# Binding the HypC/HybG/HupF family hydrogenase chaperone from Pseudodesulfovibrio with a nanobody

The target is a HypC/HybG/HupF family hydrogenase formation chaperone from Pseudodesulfovibrio.

Target sequence: MCLAVPAEVLSIDGDIAVCRVAQGRTTVKASLMLLPRMPVPGEFVIIHAGFALRVVDRKAAEETLRVLSESVESPQGASAEG

Starting nanobody, numbered sequentially along the chain: QVQLVESGGGLVQAGGSLRLSCAASGRTFSISGMGWFRQAPGKERESVAAIAFTLGLTHYADSVKGRFTISRDNSKNTVYLQMNSLKPEDTAVYYCAAYAFNSGDPGSYWRYWGQGTQVTVSS

Computed backbone of the complex, before any changes:
């Protein structure tokens, strides 16, 4: 998959963030050492090959995730469970 | 305090290879990554390759992917940059840098830098 998917920073320990992907239960670890600044939990980052490469705007990240969820089947309302 | 000593630069013909070395000494327990940067005349310094120690991950600039390899010798606190298939556009001063995290500091943590080594690739 070449598509860049935003991930939400959940927690930070040193230069490593635990990030939620796909608005589900799946988390991944990412190195923060390539970012120009440390993010805070709640911000979204683009992860590639285990590195967070940039921090993205929350609204833009949420819209990207919404569009991706719609490409699977049918439009979803604003209700999210996860 | 961390000291970085670079070696391996020089003049090489296009298509050739060079291997850069960077030995870290001092309080090396505080560094969590190392990387190579370069600066050509009239250009801004750019990241070339980096290695994150905690996750064992490597990153490369698009312009060097497939040609350059960063690696680490943990027992010697040394990182290497193997540069193959060199092109004239790879000509630059190459700097080794070390990443040290301080949890109270919001800025970039590339805190330690070597003096730089010249790499010149002739056509």
């Amino acid at each position: 998959m070449c598509l860049a998917v935003p991930a939400e920073v959940l927690s930070i320990d040193g230069d490593i963030a635990v990030c939620r992907v796909a608005q589900g239960r799946t988390t991944v670890k990412a190195s923060l050492m390539l970012l120009p600044r440390m993010p805070v939990p709640g911000e979204f980052v683009i992860i590639h090959a285990g590195f967070a490469l940039r921090v993205v705007d929350r609204k833009a990240a949420e819209e990207t995730l919404r569009v991706l969820s719609e490409s699977v089947e049918s439009p979803q309302g604003a209700s999210a469970e996860g | 305090q961390v000291q970085l000593v670079e070696s391996g630069g020089g003049l090489v013909q296009a298509g050739g290879s060079l291997r850069l070395s960077c030995a870290a000494s001092g309080r090396t327990f505080s560094i969590s990554g190392m990387g190579w940067f370069r600066q050509a005349p009239g250009k801004e310094r750019e990241s070339v390759a980096a290695i994150a120690f905690t996750l064992g991950l490597t990153h490369y600039a698009d312009s060097v992917k497939g040609r350059f390899t960063i690696s680490r010798d943990n027992s010697k606190n040394t990182v290497y940059l193997q540069m193959n298939s060199l092109k004239p556009e790879d000509t630059a001063v190459y700097y080794c840098a070390a990443y040290a995290f301080n949890s109270g500091d919001p800025g970039s943590y590339w805190r330690y830098w070597g003096q730089g080594t010249q790499v010149t690739v002739s056509s």

All structures and outcomes here are computed, not measured, so real binding could turn out differently in an experiment.

## The CDR2 rim, the CDR1 core and the tip of CDR3

Q: What do L55M + L57H in the binder's CDR2, together with G107Y in CDR3, do to the starting design?

A: Predicted affinity falls, and the starting design remains the working design. Binder L55 packs against the target's I16, K29, A30 and S31; M55 keeps all of these but I16. H57 holds L57's contacts with G50 and F51 and adds A49, while Y107 finds no lasting partner. Losing the greasy contact with I16 may contribute, but the three edits come together, so none can be blamed alone.

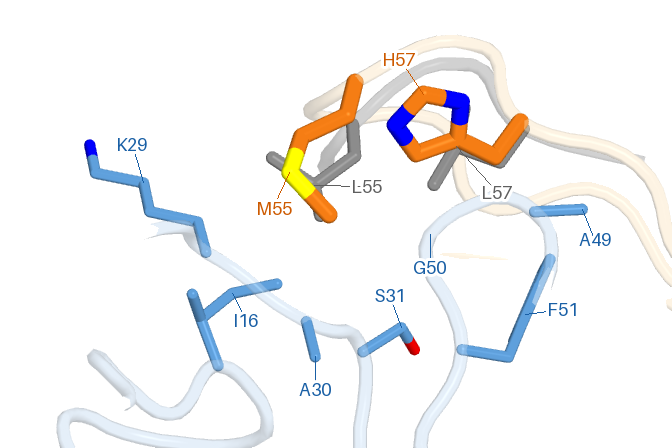
L55M + L57H, with the old side chains in gray, the new ones in orange and the target's I16, K29, A30, S31, A49, G50 and F51 in blue. The close-ups each come from a single predicted structure, whose polar contacts are dashed; the description keeps to bonds found in a majority of the models.

Q: Can G33, in the binder's CDR1, become a leucine (G33L)?

A: This edit is predicted to bind far worse, and it is dropped. G33 has no side chain and only grazes the target's M33. With L33 the model gives no trustworthy placement, so there are no new contacts to read. A likely reason is size: a bulky side chain may not fit where glycine sits so close to the target.

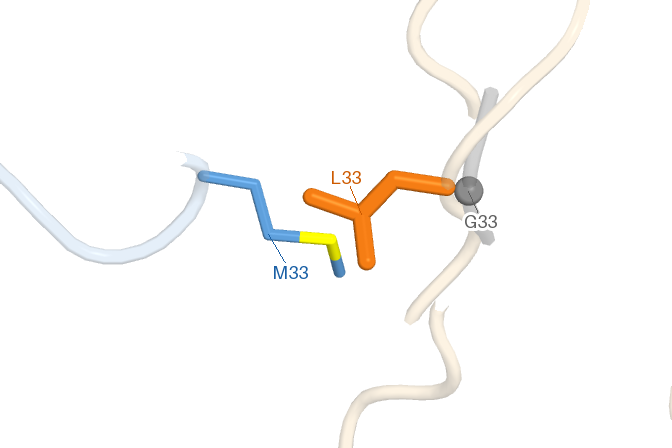
G33L laid onto the earlier design's pose, beside the target's M33.

Q: What if the aromatic Y99, in the binder's CDR3, becomes a small acid (Y99D)?

A: The design ranks far lower, and Y99 stays. The tyrosine packs on the target's M33, whereas the model cannot settle on a reliable pose for D99. Aspartate is small and charged, so it probably cannot replace an aromatic ring against a greasy methionine.

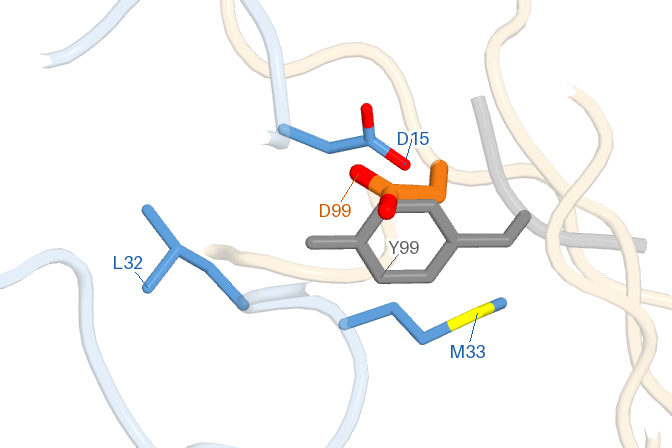
Y99D, with the target's D15, L32 and M33.

Q: Does the binder need the proline at position 106 of CDR3, or will alanine do (P106A)?

A: The edit is predicted to be harmless: the design ranks about level with the working design, which is kept unchanged. P106 makes only light contact with the target's R37 and M38, and A106 does the same. With so little contact at stake, a small change in side-chain size plausibly matters little.

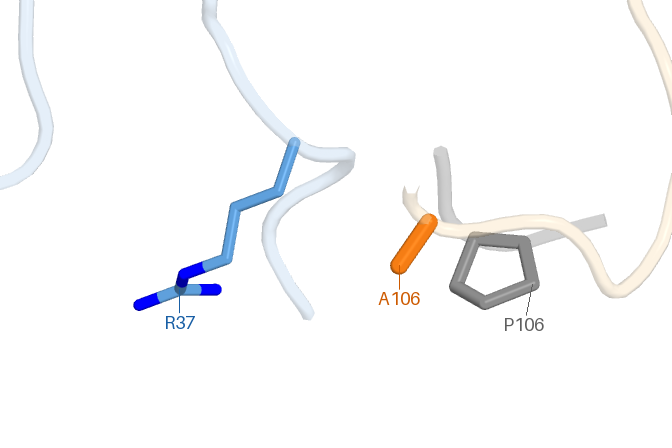
P106A, near the target's R37.

Q: How does the design respond when S32, in CDR1, is made greasy (S32I)?

A: It is predicted to bind worse, and the serine is retained. S32 hydrogen-bonds to the target's D15. I32 still packs on D15 but cannot make that bond, though binder T54 picks up a hydrogen bond to the same residue. The inference is that a charged aspartate is better served by a polar neighbor than by a hydrocarbon one.

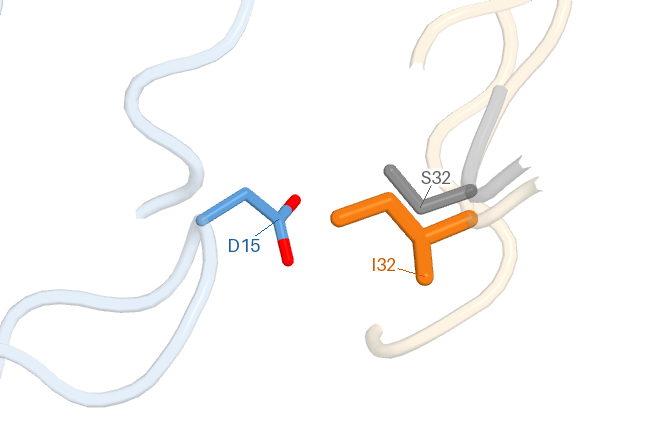
S32I, beside the target's D15.

## The CDR3 arm and the target's D13 to D15 loop

Q: What does a larger aromatic side chain do at CDR3 position 99 (Y99W)?

A: Predicted affinity rises, and W99 is carried into the working design. Y99 packs only on the target's M33. W99 packs on M33, D15 and M38, and its side chain hydrogen-bonds to the backbone of M33. Nearby, binder S32 trades its hydrogen bond with D15 for packing, while T54 gains a hydrogen bond to D15. Tryptophan's greater aromatic surface probably accounts for the wider contact.

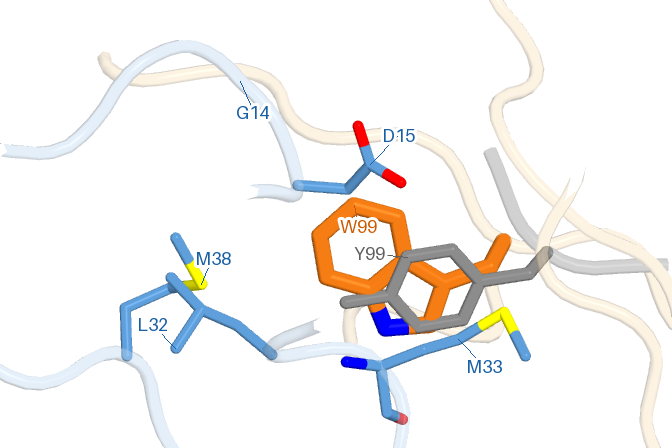
Y99W, with the target's G14, D15, L32, M33 and M38.

Q: What follows when CDR3 takes on F101R + Y109R + R111K?

A: The design ranks higher, and all three edits are carried forward. F101 packs on the target's G14 and M38; R101 keeps G14, gives up M38 and forms salt bridges with D13 and D15. R109 packs on M38 just as Y109 does, and position 111 has no steady target contact before or after. W99 gains G14 but loses its hydrogen bond to the backbone of M33. Pairing a positive charge with two acids is the likeliest source of the gain, although the edits are not tested separately.

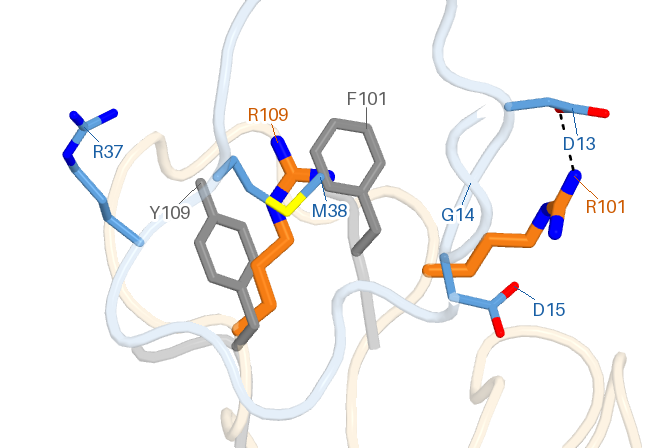
F101R + Y109R, with the target's D13, G14, D15, R37 and M38.

## Around the target's M33 and M38

Q: Will CDR1 position 33 accept the smallest possible side chain, a single methyl group (G33A)?

A: This is expected to hurt, and the working design keeps G33. A33 only brushes the target's D15 and M33. Around it, binder A50 gains packing on M33, W99 on L32, and R109 a hydrogen bond to the backbone of L35. In exchange, S32 loses its packing on D15, A52 its packing on F51, and T54 its hydrogen bond to D15. Even a methyl group may be enough to disturb this tight spot.

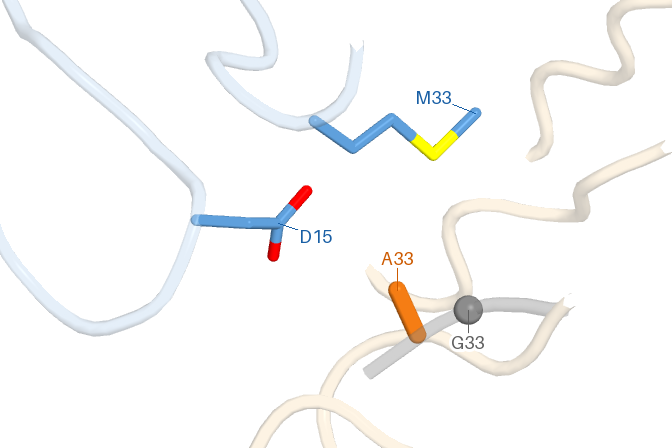
G33A, with the target's D15 and M33.

Q: With R101 and R109 now in place, does tyrosine serve as well as tryptophan at position 99 (W99Y)?

A: Predicted affinity falls, so W99 remains. Y99 still packs on the target's D15 and M33 but no longer reaches G14 or M38. Binder R101 also loses its packing on G14 and its salt bridge with D15. The smaller ring probably covers too little of this surface.

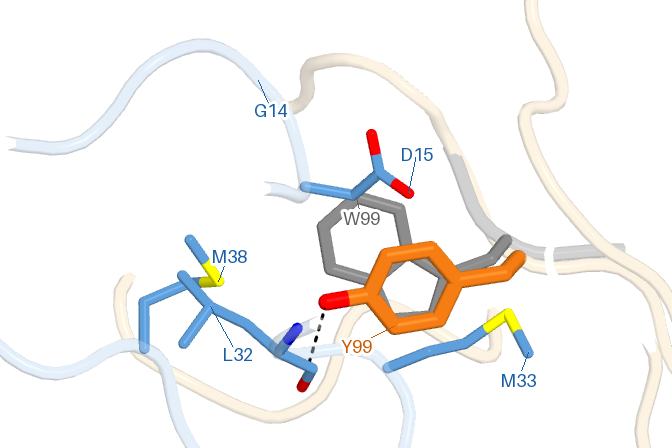
W99Y, with the target's G14, D15, L32, M33 and M38.

Q: Can the neighboring aromatic, W110 near the end of CDR3, be trimmed to tyrosine (W110Y)?

A: The edit is predicted to be very harmful, and W110 stays. This tryptophan packs on the target's M33 and hydrogen-bonds through its side chain to that residue's backbone. For Y110 the model returns no pose worth relying on. Tyrosine is also aromatic and polar, so the likely shortfall is its smaller size.

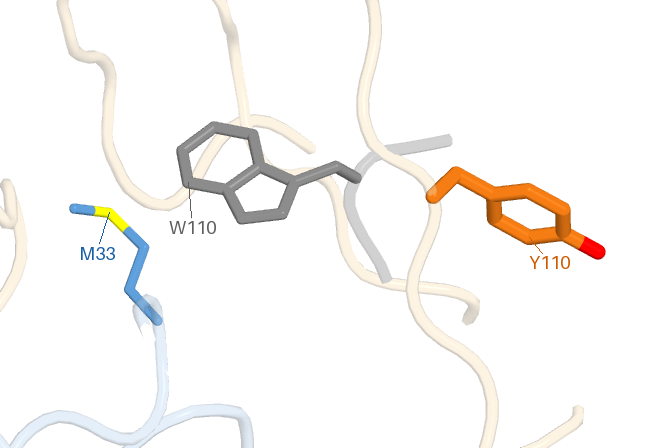
W110Y, beside the target's M33.

Q: Would a large aromatic suit CDR3 position 109 better than arginine (R109W)?

A: The design ranks lower, and R109 is kept. W109 packs on the target's M38, as R109 does, so the direct contact survives. What disappears is next door: binder R101 loses its salt bridges with both D13 and D15. Those lost charge pairs are the likelier reason for the decline.

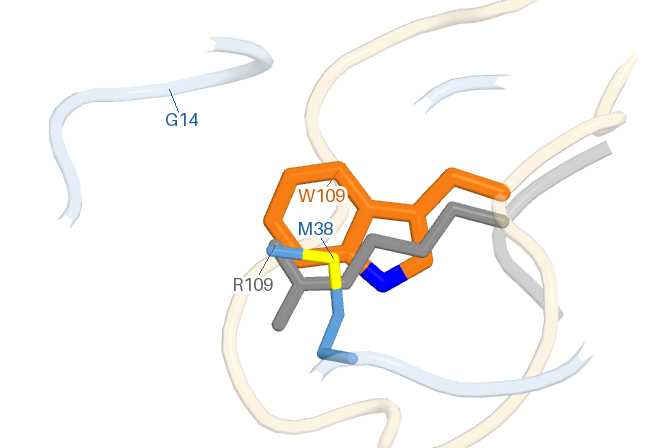
R109W, with the target's G14 and M38.

Q: What if L55F in CDR2 is combined with S108T + R109F in CDR3?

A: Together they are predicted to bind far worse, and none is adopted. In the working design, L55 packs on the target's I16, A30 and S31, S108 shares a backbone-to-backbone hydrogen bond with P36, and R109 packs on M38. The combined variant has no dependable pose, so the fate of each contact is unknown. Swapping arginine for an aromatic at 109 may be part of the trouble, as R109W also ranks lower, but the edits are not separated.

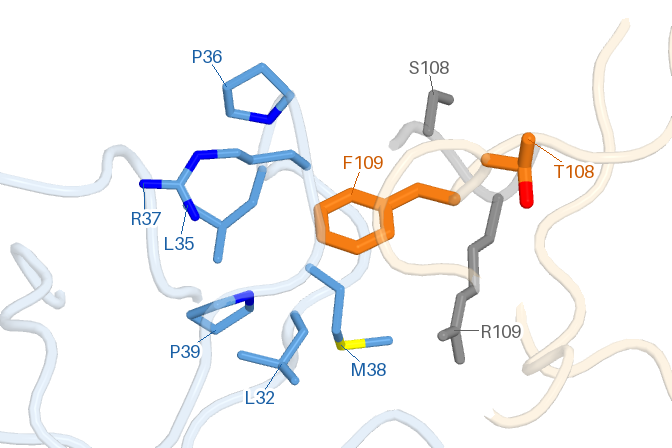
S108T + R109F, with the target's L32, L35, P36, R37, M38 and P39.

Q: And if T54S in CDR2 joins W99F + R109I in CDR3?

A: Predicted affinity falls sharply, leaving the working design unchanged. T54 hydrogen-bonds to the target's D15 and packs on I16, W99 packs on G14, D15, M33 and M38, and R109 packs on M38. Again the model places the variant without confidence. Phenylalanine is smaller than tryptophan, and W99Y alone already hurts, so position 99 is a reasonable suspect, though not an isolated one.

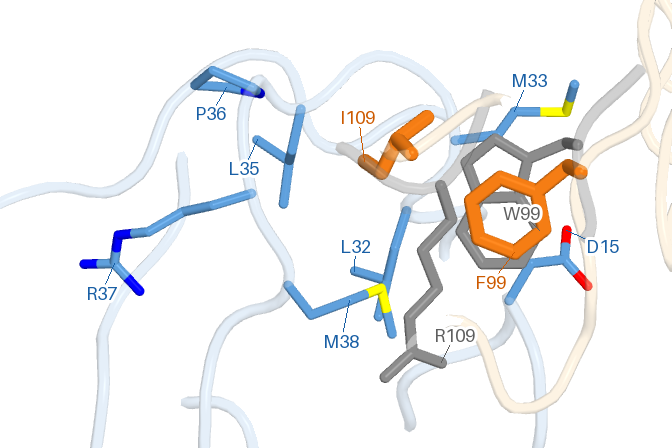
W99F + R109I, with the target's D15, L32, M33, L35, P36, R37 and M38.

## Between CDR2 and CDR1, and back to CDR3

Q: What does a small polar side chain do at CDR2 position 52 (A52S)?

A: The edit is predicted to be helpful, and S52 joins the working design. The contacts do not explain why: A52 packs on the target's M33 and F51, while S52 packs only on F51, and no new contact appears. Serine is nearly as small as alanine, which at least fits with the site tolerating it.

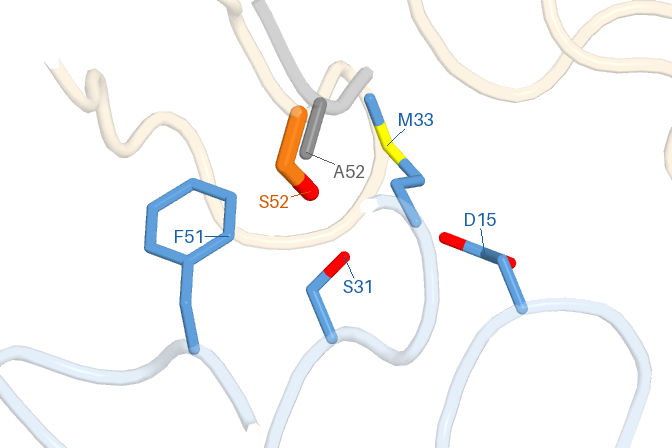
A52S, with the target's D15, S31, M33 and F51.

Q: Does it matter if M34, in CDR1, is cut back to alanine (M34A)?

A: It matters a great deal: the design ranks far lower, and M34 is retained. Both M34 and A34 just graze the target's M33, so direct contact cannot account for the drop. Elsewhere, binder S32 loses both its hydrogen bond and its packing on D15, and W99 loses G14. One inference is that the larger methionine helps support the binder's own loops.

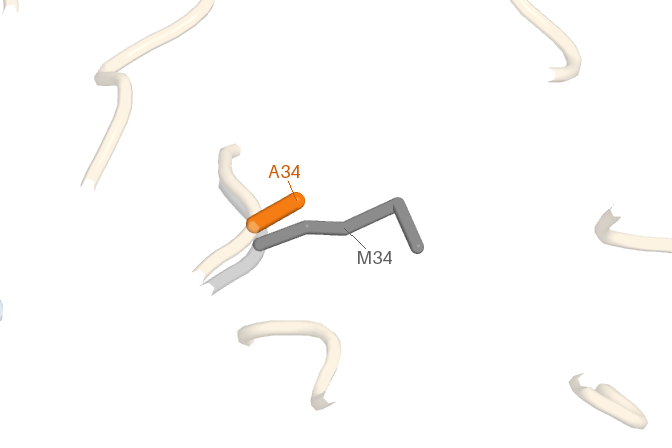
M34A, where no target residue lies close enough to be drawn.

Q: Is positive charge all that position 109 needs, so that lysine can replace arginine (R109K)?

A: Apparently not, since the edit is expected to hurt and R109 stays. K109 keeps both the charge and the packing on the target's M38. Yet W99 loses its packing on G14, and R101 loses its packing on G14 and its salt bridge with D13. Lysine's different shape may settle the neighboring side chains less well.

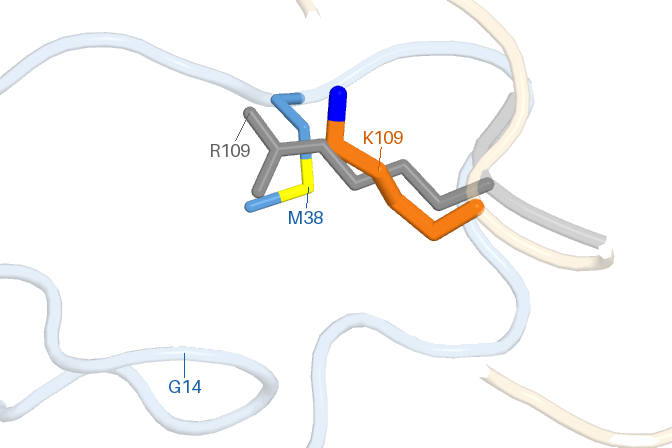
R109K, with the target's G14 and M38.

Q: Can T54, in CDR2, be enlarged to tyrosine (T54Y)?

A: This design is predicted to bind far worse, and T54 is kept. Y54 still packs on the target's I16 and gains both packing and a hydrogen bond with K29, but it gives up T54's hydrogen bond to D15. S52 gains one to D15 instead. Meanwhile S32 loses its packing on D15, R101 its salt bridge with D15, and P106 its backbone-to-backbone hydrogen bond with M38. The added bulk probably costs more around D15 than it earns at K29.

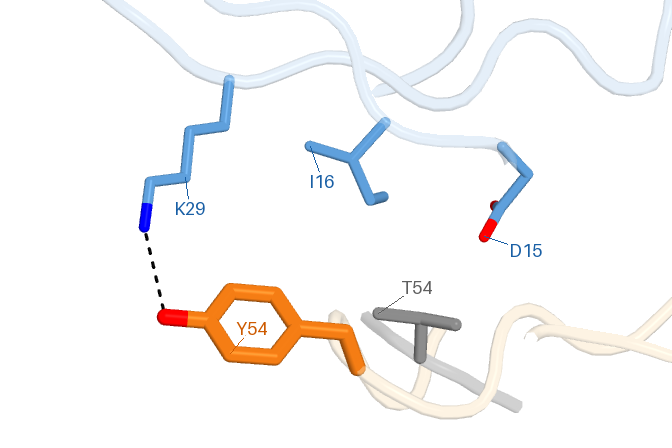
T54Y, with the target's D15, I16 and K29.

Q: With the target's R37 close by, what does an acid do at CDR3 position 107 (G107E)?

A: The design ranks lower, and G107 remains. The glycine lightly touches the target's P36, R37 and M38; E107 touches only P36, and no salt bridge with R37 forms. S32 also loses its hydrogen bond to D15, and W99 its packing on G14. The new charge seems to go unpaired, which offers nothing to offset those losses.

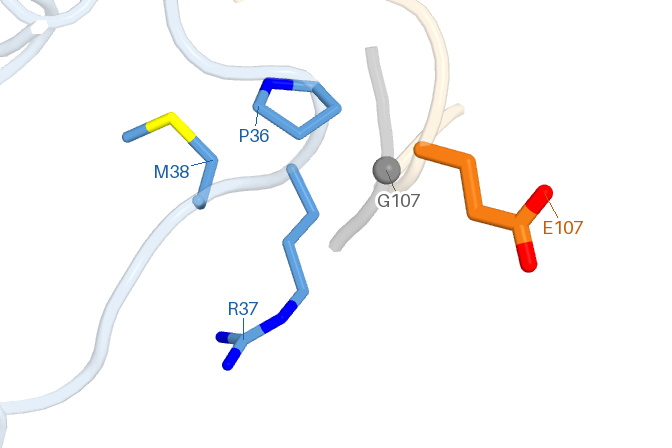
G107E, with the target's P36, R37 and M38.

Q: How does G33A in CDR1 fare alongside S103P + P106D in CDR3?

A: Predicted affinity falls, and the working design stands. A33 packs on the target's D15, and P103, like S103, has no steady contact. D106 loses the backbone-to-backbone hydrogen bond that P106 shares with M38. Around D15, S32 and S52 gain hydrogen bonds while T54 loses one; S32 also loses its packing there, and S52 its packing on F51. A50 gains M33. The missing bond at 106 may matter, and G33A also hurts on its own, but the shares cannot be divided.

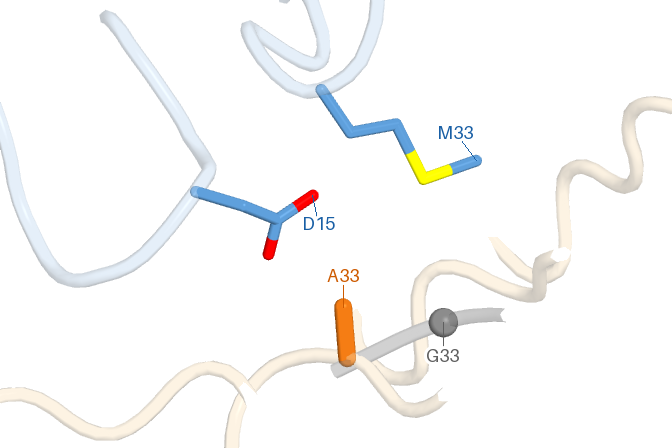
G33A, with the target's D15 and M33.

## The design that ranks highest

The best design is the start plus Y99W, F101R + Y109R + R111K, and A52S. It is predicted to bind far better than the start, with moderate confidence in its modelled interface.

Final design: QVQLVESGGGLVQAGGSLRLSCAASGRTFSISGMGWFRQAPGKERESVAAISFTLGLTHYADSVKGRFTISRDNSKNTVYLQMNSLKPEDTAVYYCAAWARNSGDPGSRWKYWGQGTQVTVSS

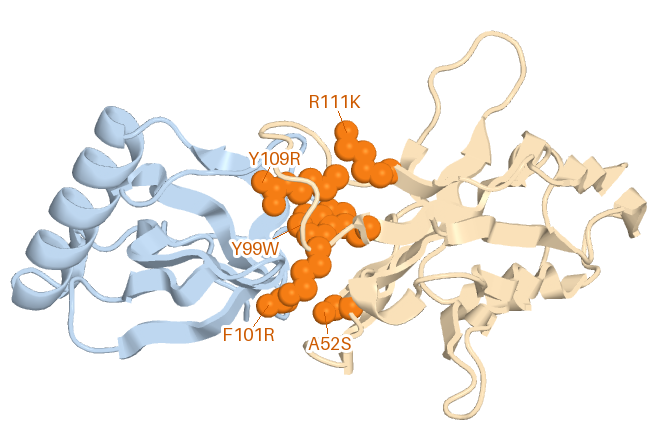
The whole final complex, with the target in pale blue, the binder in pale orange and the side chains that differ from the start as orange spheres.

## What this target wants from a binder

The predictions favor a broad aromatic anchor on the target's M33. Tryptophan serves best at binder position 99, where tyrosine ranks lower and aspartate far lower, and W110 should not be trimmed to tyrosine.

Beside that anchor, the acidic pair D13 and D15 appears to welcome positive charge, as from R101, though that edit arrives with two others. D15 also favors small polar neighbors: S32 outranks isoleucine, and T54 outranks tyrosine. At position 109, arginine ranks above both tryptophan and lysine, so neither packing on M38 nor charge alone seems sufficient.

In CDR2, L55, L57 and H59 cover I16, A30, S31, L34, G50 and F51. Changes to the two leucines are tested only in combinations that rank lower, so keeping them is the cautious choice. Serine is favored at 52, for reasons the contacts leave open.

The predictions advise against adding bulk at G33, shrinking M34 or placing an acid at 107. Alanine is harmless at 106 in the starting design, but aspartate there is tested only within a losing combination.